How can a small helical protein hold a surface where oily side chains lie right beside charged ones? Covering the first kind releases water, while covering the second carries a cost unless a partner is supplied. That is the problem posed by TsaE, the ATPase subunit of the tRNA (adenosine(37)-N6)-threonylcarbamoyltransferase complex, here from Rhodospirillales. The binding changes that follow, like the structures behind them, come from computation and have not been measured.

The target sequence is: MSALDRYSLPPTMGDSTQIDLSLPAPAATERLAAIIAGQARPGDAILLSGDLGAGKTHFARAFINALTAAPEDVPSPTFTLVQTYDALAQAAPVKIWHFDLYRLKSPEETLELGIDEVFAEGIALVEWPDRLGPFKPREHLELRLAITGEGARQATLLPTPTWRDRAAAIAARFG

The starting 64-residue minibinder is: MEERIRELVRRLVDGDSSASPEISELAREMLERAGGDEAEWLRMLRAFFREYRAYKRERAAAAR

Predicted structure:
Amino acid sequence: MSALDRYSLPPTMGDSTQIDLSLPAPAATERLAAIIAGQARPGDAILLSGDLGAGKTHFARAFINALTAAPEDVPSPTFTLVQTYDALAQAAPVKIWHFDLYRLKSPEETLELGIDEVFAEGIALVEWPDRLGPFKPREHLELRLAITGEGARQATLLPTPTWRDRAAAIAARFG
Amino acid sequence: MEERIRELVRRLVDGDSSASPEISELAREMLERAGGDEAEWLRMLRAFFREYRAYKRERAAAAR
Repeated sequence: MSALDRYSLPPTMGDSTQIDLSLPAPAATERLAAIIAGQARPGDAILLSGDLGAGKTHFARAFINALTAAPEDVPSPTFTLVQTYDALAQAAPVKIWHFDLYRLKSPEETLELGIDEVFAEGIALVEWPDRLGPFKPREHLELRLAITGEGARQATLLPTPTWRDRAAAIAARFG
Repeated sequence: MEERIRELVRRLVDGDSSASPEISELAREMLERAGGDEAEWLRMLRAFFREYRAYKRERAAAAR
């Protein structure tokens, strides 16, 4: 992107920092998940957006299994809202909280549940994060998945400031 | 339901790795008991997270 393109954009949250990655097959999603998992730390939030069937739960399963000592069956939490896993991040024990907020109808419902305190303590993987509205964790990595073909996806990394350097490293390693 | 939530929350917070599959079972029981009543489903979920926060605070206070 040229410097002139940046000047022509409205002053916003730095949309120019997004990174697009091609995922030509499900194995690419698994590889991206493992690379992102290698950058994760306690207190991190990873927000997974995309249409139904875009691969959010496939990504989450690969992410979780990259950090657990043994393979986990990772059922979709679409109907249960939440699952938790005991894992290691950076060689330290951590809980992974896998949320699917699809069934929540408003940000007020998320606030009433009080799940925000959980975001601060472990690693949160959140599917359908727009249901949080203004209650999204301030610092996060958002991963948007879009279907681009049979078995193929595009991933867009949307980091907040604490994730910017890590997102660049993730993209460089992914290749 | 309340006793199941409390017992599971304590195990989860205390690091019992066997709690994860039981969270799936508890969540499924909540759906079954709610019988399509979204408000009742949310009430049970709120009870779970309320117990979780309360026990976490209790454990943190005991560790000081």

The binder lays its third helix across the site, with further contacts from the first and second. Each variant carries a mutation in the binder and is compared with the incumbent, the best design so far.

What does Ala27Gly do in the second helix? It is predicted to boost binding, and it becomes the incumbent. Alanine packs against the target's loop residue Thr80, which glycine only grazes. Elsewhere, binder Tyr52 gains packing on target Glu121, while binder Arg46 loses its packing on target Glu112. Removing the methyl group may let the helices settle differently.

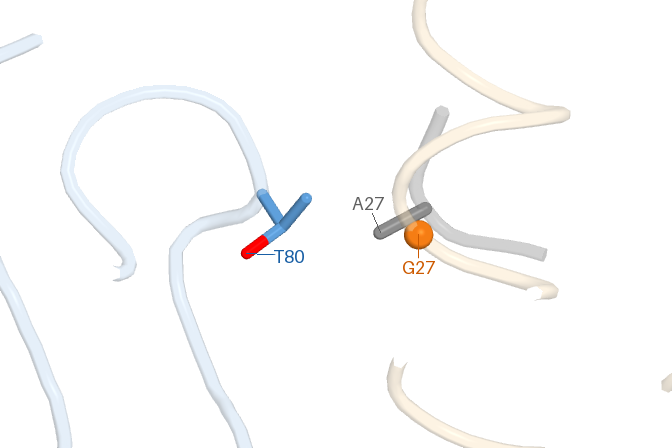
Ala27Gly beside target Thr80, with the old side chain gray, the new one orange and target residues blue, as in all the close-ups. Throughout, dashed lines are the polar contacts of just the one model drawn; a bond that most other predictions lack is treated as absent in the text.

And next door, with Arg28Asp? This is predicted to be severely damaging, and no reliable binding arrangement emerges. The arginine hardly meets target Thr80, so its contacts explain little. Aspartate reverses the charge and is a poor helix former, and either could matter.

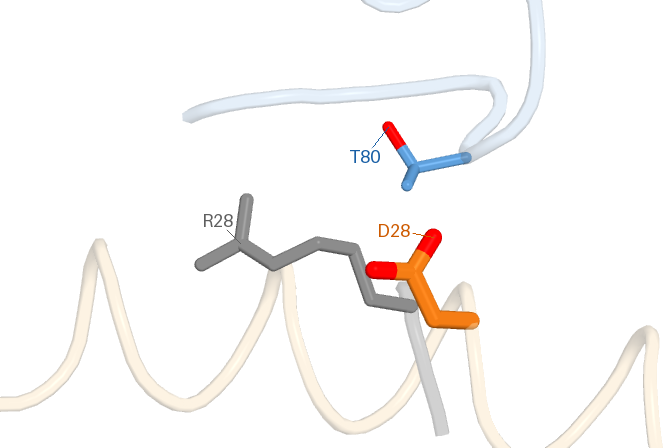
Arg28Asp near target Thr80.

How does Arg46Gln fare in the third helix? The variant is predicted to bind far worse, and cannot be placed with confidence. Arg46 forms a salt bridge with target Glu112. Glutamine is polar but neutral, so the missing charge is a plausible cause.

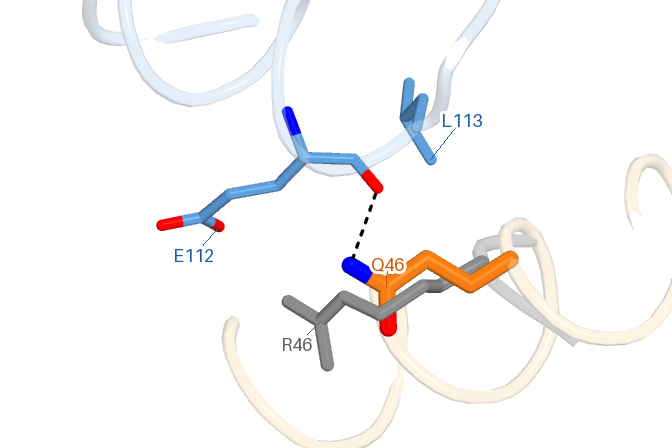
Arg46Gln with target Glu112 and Leu113.

What of Phe49Ile, one hydrophobic residue for another? It is predicted to diminish binding sharply, leaving the pose uncertain. The ring sits among the target's Leu81, Phe99, Leu113, Ile115 and Val118. A shorter, branched side chain probably cannot fill that pocket.

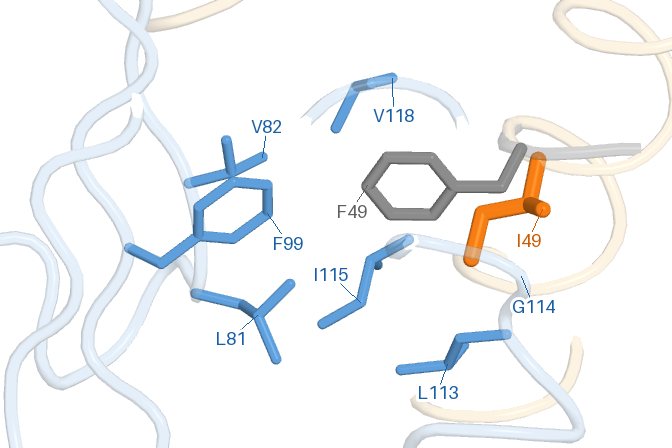
Phe49Ile laid onto the earlier design's pose, amid target residues including Leu81, Phe99, Leu113 and Val118.

Near the end of the same helix, what follows from Arg57Phe? Much worse binding is predicted, again without a dependable pose. Arg57 pairs with target Glu117 in the starting design but has no steady partner in the incumbent, so direct contacts leave this unexplained. Its positive charge may still help near an acidic surface.

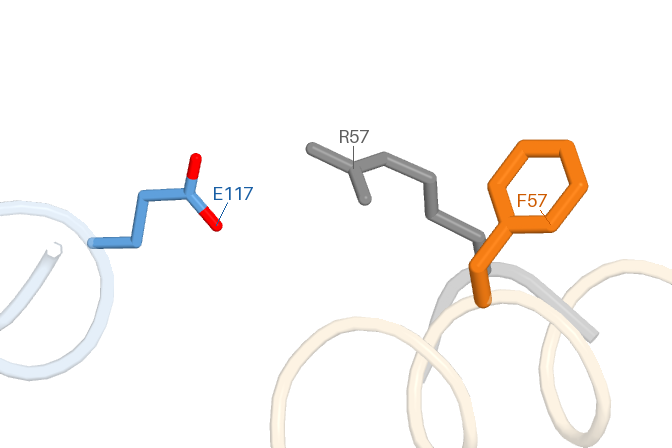
Arg57Phe near target Glu117.

Back in the second helix, what does Ile23Val bring? It is predicted to be strongly advantageous, and the new incumbent carries it along with Gly27. Isoleucine only brushes target Thr84, whereas the smaller valine packs on Val82 in the same strand. Binder Leu42 gains packing on target Leu113 and binder Arg46 regains it on target Glu112, though binder Tyr52 loses a hydrogen bond to target Glu121. The trimmed side chain seems to let the whole binder seat better.

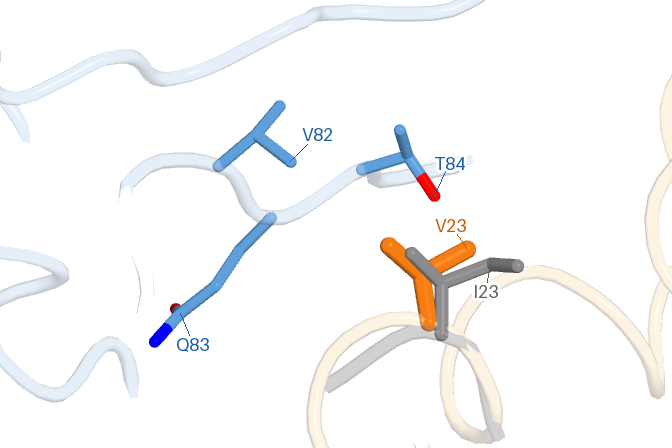
Ile23Val beside target Val82, Gln83 and Thr84.

Where does Ser20Trp lead? The variant is predicted to bind far worse. Serine hydrogen-bonds to target Thr84 and Asp86 and packs on the threonine. With tryptophan the binder adopts another pose, the ring lying against target Pro107, Glu108, Leu111, Pro134 and Phe135. Presumably the original spot cannot accommodate a bulky ring in place of a hydroxyl.

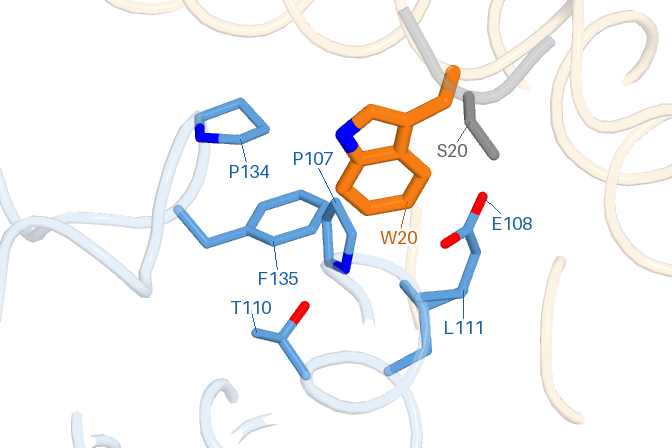
Ser20Trp, with the old binder laid onto the new pose, near target residues including Pro107, Leu111 and Phe135.

What difference does one hydroxyl make in Phe48Tyr? It is predicted to be very damaging, and no convincing complex forms. This third-helix phenylalanine packs on target Trp97. The added polar group may be crowded there, or buried without a partner.

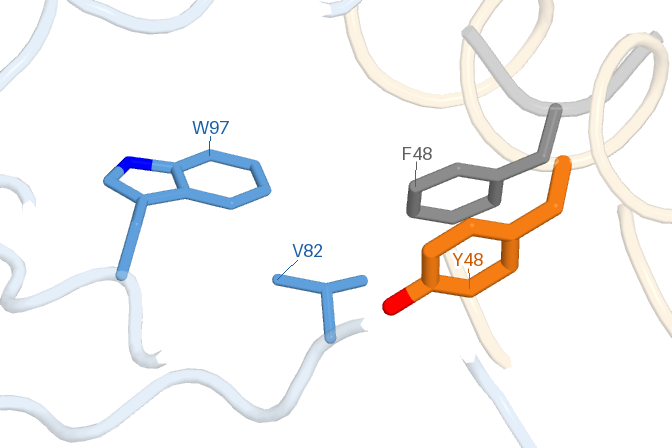
Phe48Tyr with target Val82 and Trp97.

Further along that helix, how does Lys56Glu behave? The charge reversal is predicted to diminish binding greatly. Lysine forms a salt bridge with target Glu121; glutamate still lies against it, but now sets like charges together, a likely source of repulsion. Binder Ser20 also loses its hydrogen bond to target Thr84, and binder Leu42 its packing on target Leu113.

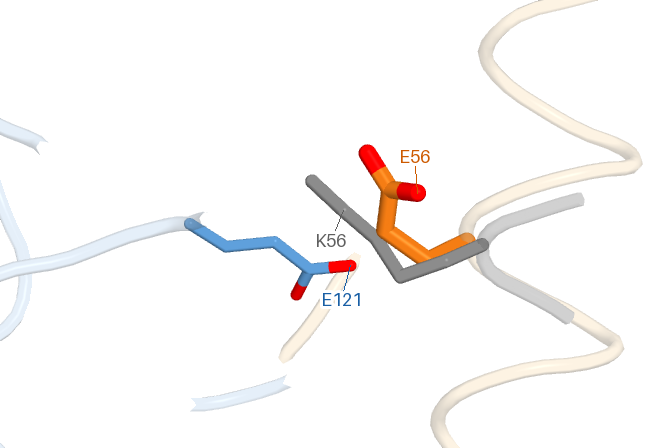
Lys56Glu facing target Glu121.

What happens with Phe49Gln? Far worse binding is predicted, with no trustworthy placement. In this incumbent the ring's hydrophobic pocket also takes in target Val82, and an amide suits such surroundings poorly. Since isoleucine fares badly too, the position seems to need size and shape as well as oiliness.

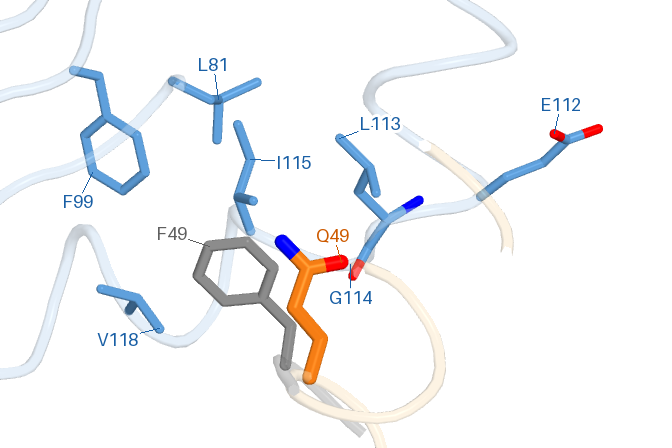
Phe49Gln laid onto the earlier design's pose, amid target residues including Leu81, Phe99, Ile115 and Val118.

How about Ser24Trp, in the second helix? This variant is predicted to bind worse. Serine rests against target Gln83, while tryptophan, in a different pose, meets target Leu4, Tyr7, Pro107, Leu132, Pro134 and Phe135. As at position 20, the ring may be too large for the original fit.

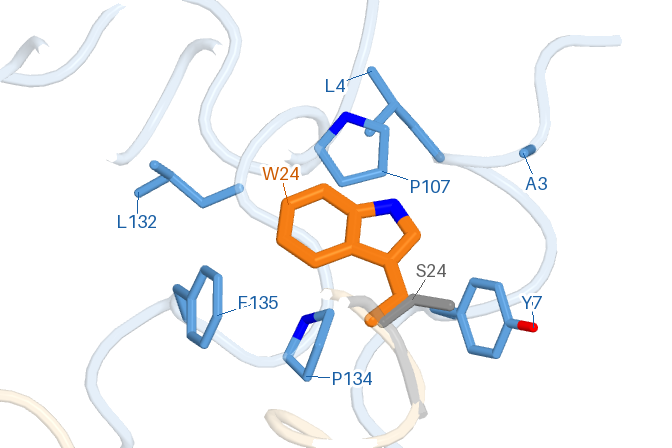
Ser24Trp, with the old binder laid onto the new pose, near target residues including Leu4, Tyr7 and Phe135.

At the start of the third helix, what comes of Glu38Val? It is predicted to be heavily damaging. Glutamate packs against the oppositely charged target Lys105 but also lies near the like-charged Glu109. Valine scarcely reaches either, so losing the lysine contact apparently outweighs any relief from repulsion.

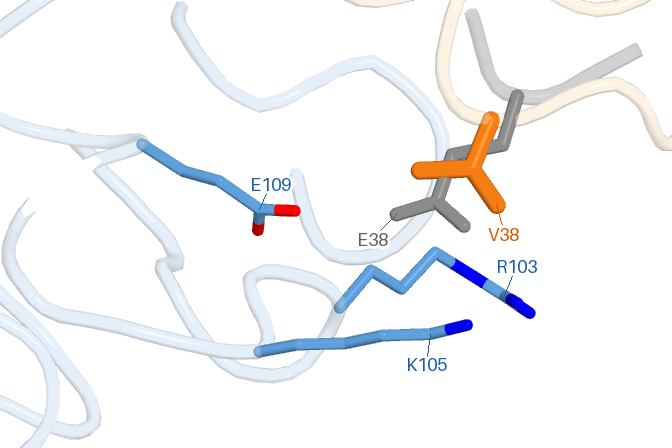
Glu38Val with target Arg103, Lys105 and Glu109.

What is the effect of Ser17His in the second helix? It is predicted to diminish binding. Serine makes only glancing contact with target Asp86, while histidine both packs on it and hydrogen-bonds to it. The contacts do not account for the decline, a reminder that an added bond need not improve a design.

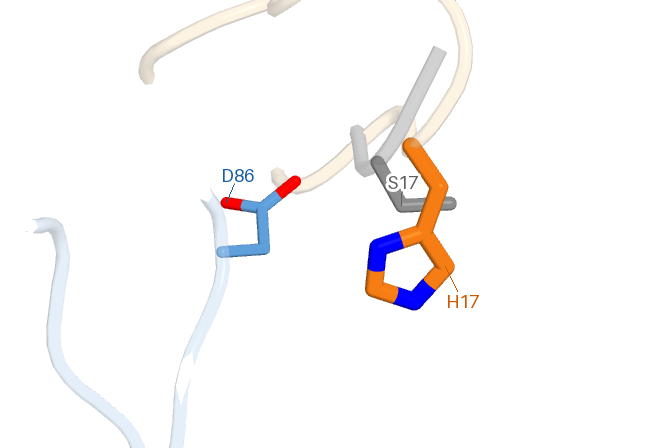
Ser17His beside target Asp86.

How does the interface respond to Gly27Lys? The variant is predicted to bind much worse, and its position on the target is unresolved. Glycine lies just within reach of target Thr80. With alanine also ranking below glycine, space beside this loop is probably too tight for a long, charged side chain.

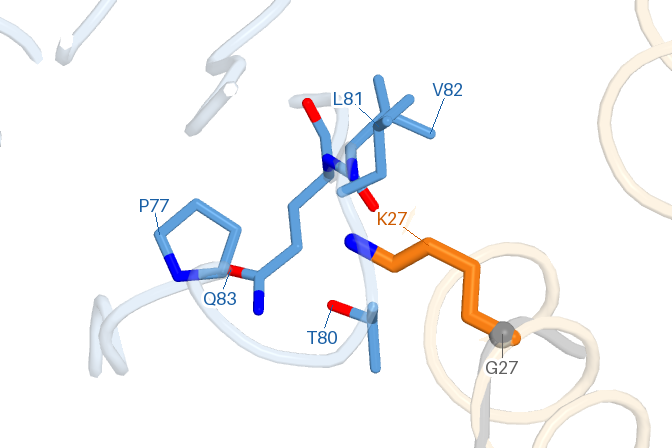
Gly27Lys laid onto the earlier design's pose, near target residues including Pro77, Thr80 and Leu81.

What does Leu42Lys do in the third helix? It is predicted to diminish binding steeply. Leucine packs on target Glu109 and Leu113; lysine trades that for a salt bridge with Glu109. The binder's Trp41 and Phe49 lose packing on target Leu81 and Val82 respectively, and its Arg46 loses the salt bridge to target Glu112. The new ion pair seems poor compensation.

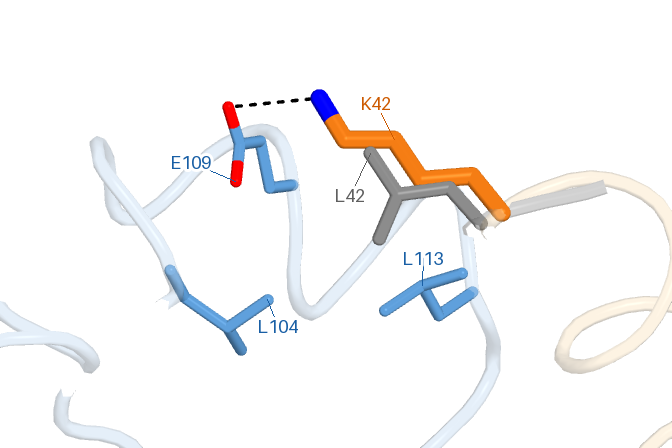
Leu42Lys with target Leu104, Glu109 and Leu113.

And what about Arg46Tyr? This mutation is predicted to be highly damaging. Tyrosine keeps the packing on target Glu112 and Leu113 but cannot form the salt bridge, and binder Leu42 slips off target Leu113. Together with the glutamine result, this suggests that the positive charge matters here.

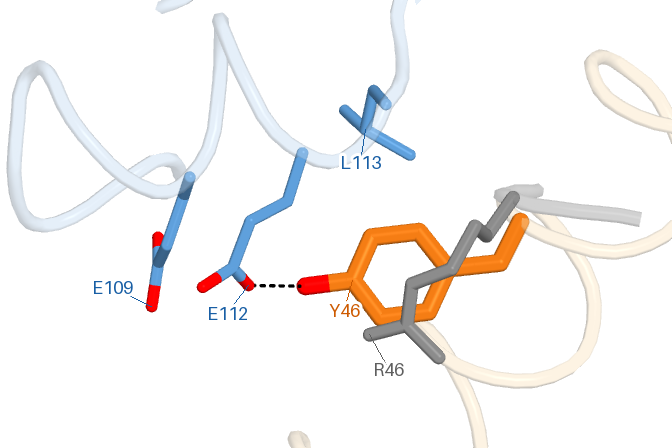
Arg46Tyr with target Glu109, Glu112 and Leu113.

The best design overall is therefore Ala27Gly+Ile23Val, predicted to bind far better than the start, through a confidently modelled interface.

Its sequence is: MEERIRELVRRLVDGDSSASPEVSELGREMLERAGGDEAEWLRMLRAFFREYRAYKRERAAAAR

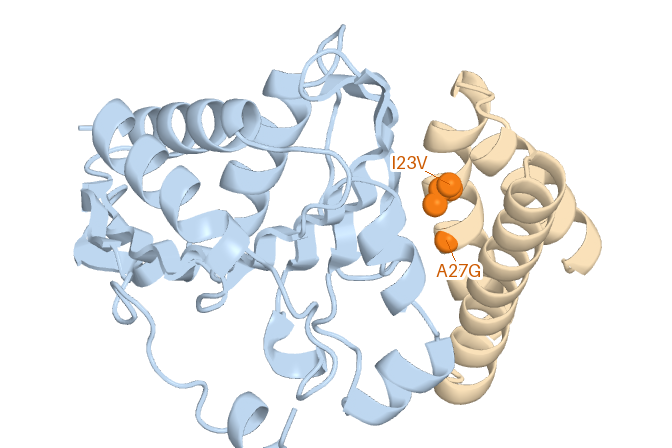
The final complex, with the target pale blue, the binder pale orange and the side chains that differ from the start as orange spheres.

So what does this target want from a binder? The predictions favor a hydrophobic center on the third helix: Phe49 in the pocket around target Leu81, Phe99 and Val118, Phe48 against target Trp97, and Leu42 against target Leu113. Binder Trp41, Leu45, Tyr52 and Arg53 add contacts, though none is tested by mutation.

Around that center, the predictions favor complementary charges, with binder Arg46 and Lys56 pairing with target Glu112 and Glu121, and binder Glu38 beside target Lys105. The binder's Arg28 and Arg57 are also worth keeping, for less clear reasons. Along the second helix, small residues are preferred: serine at 17, 20 and 24, valine at 23 and glycine at 27. The things to avoid, by these predictions, are bulk on that face, polar groups or a smaller side chain in the hydrophobic center, and the removal or reversal of the surrounding charges.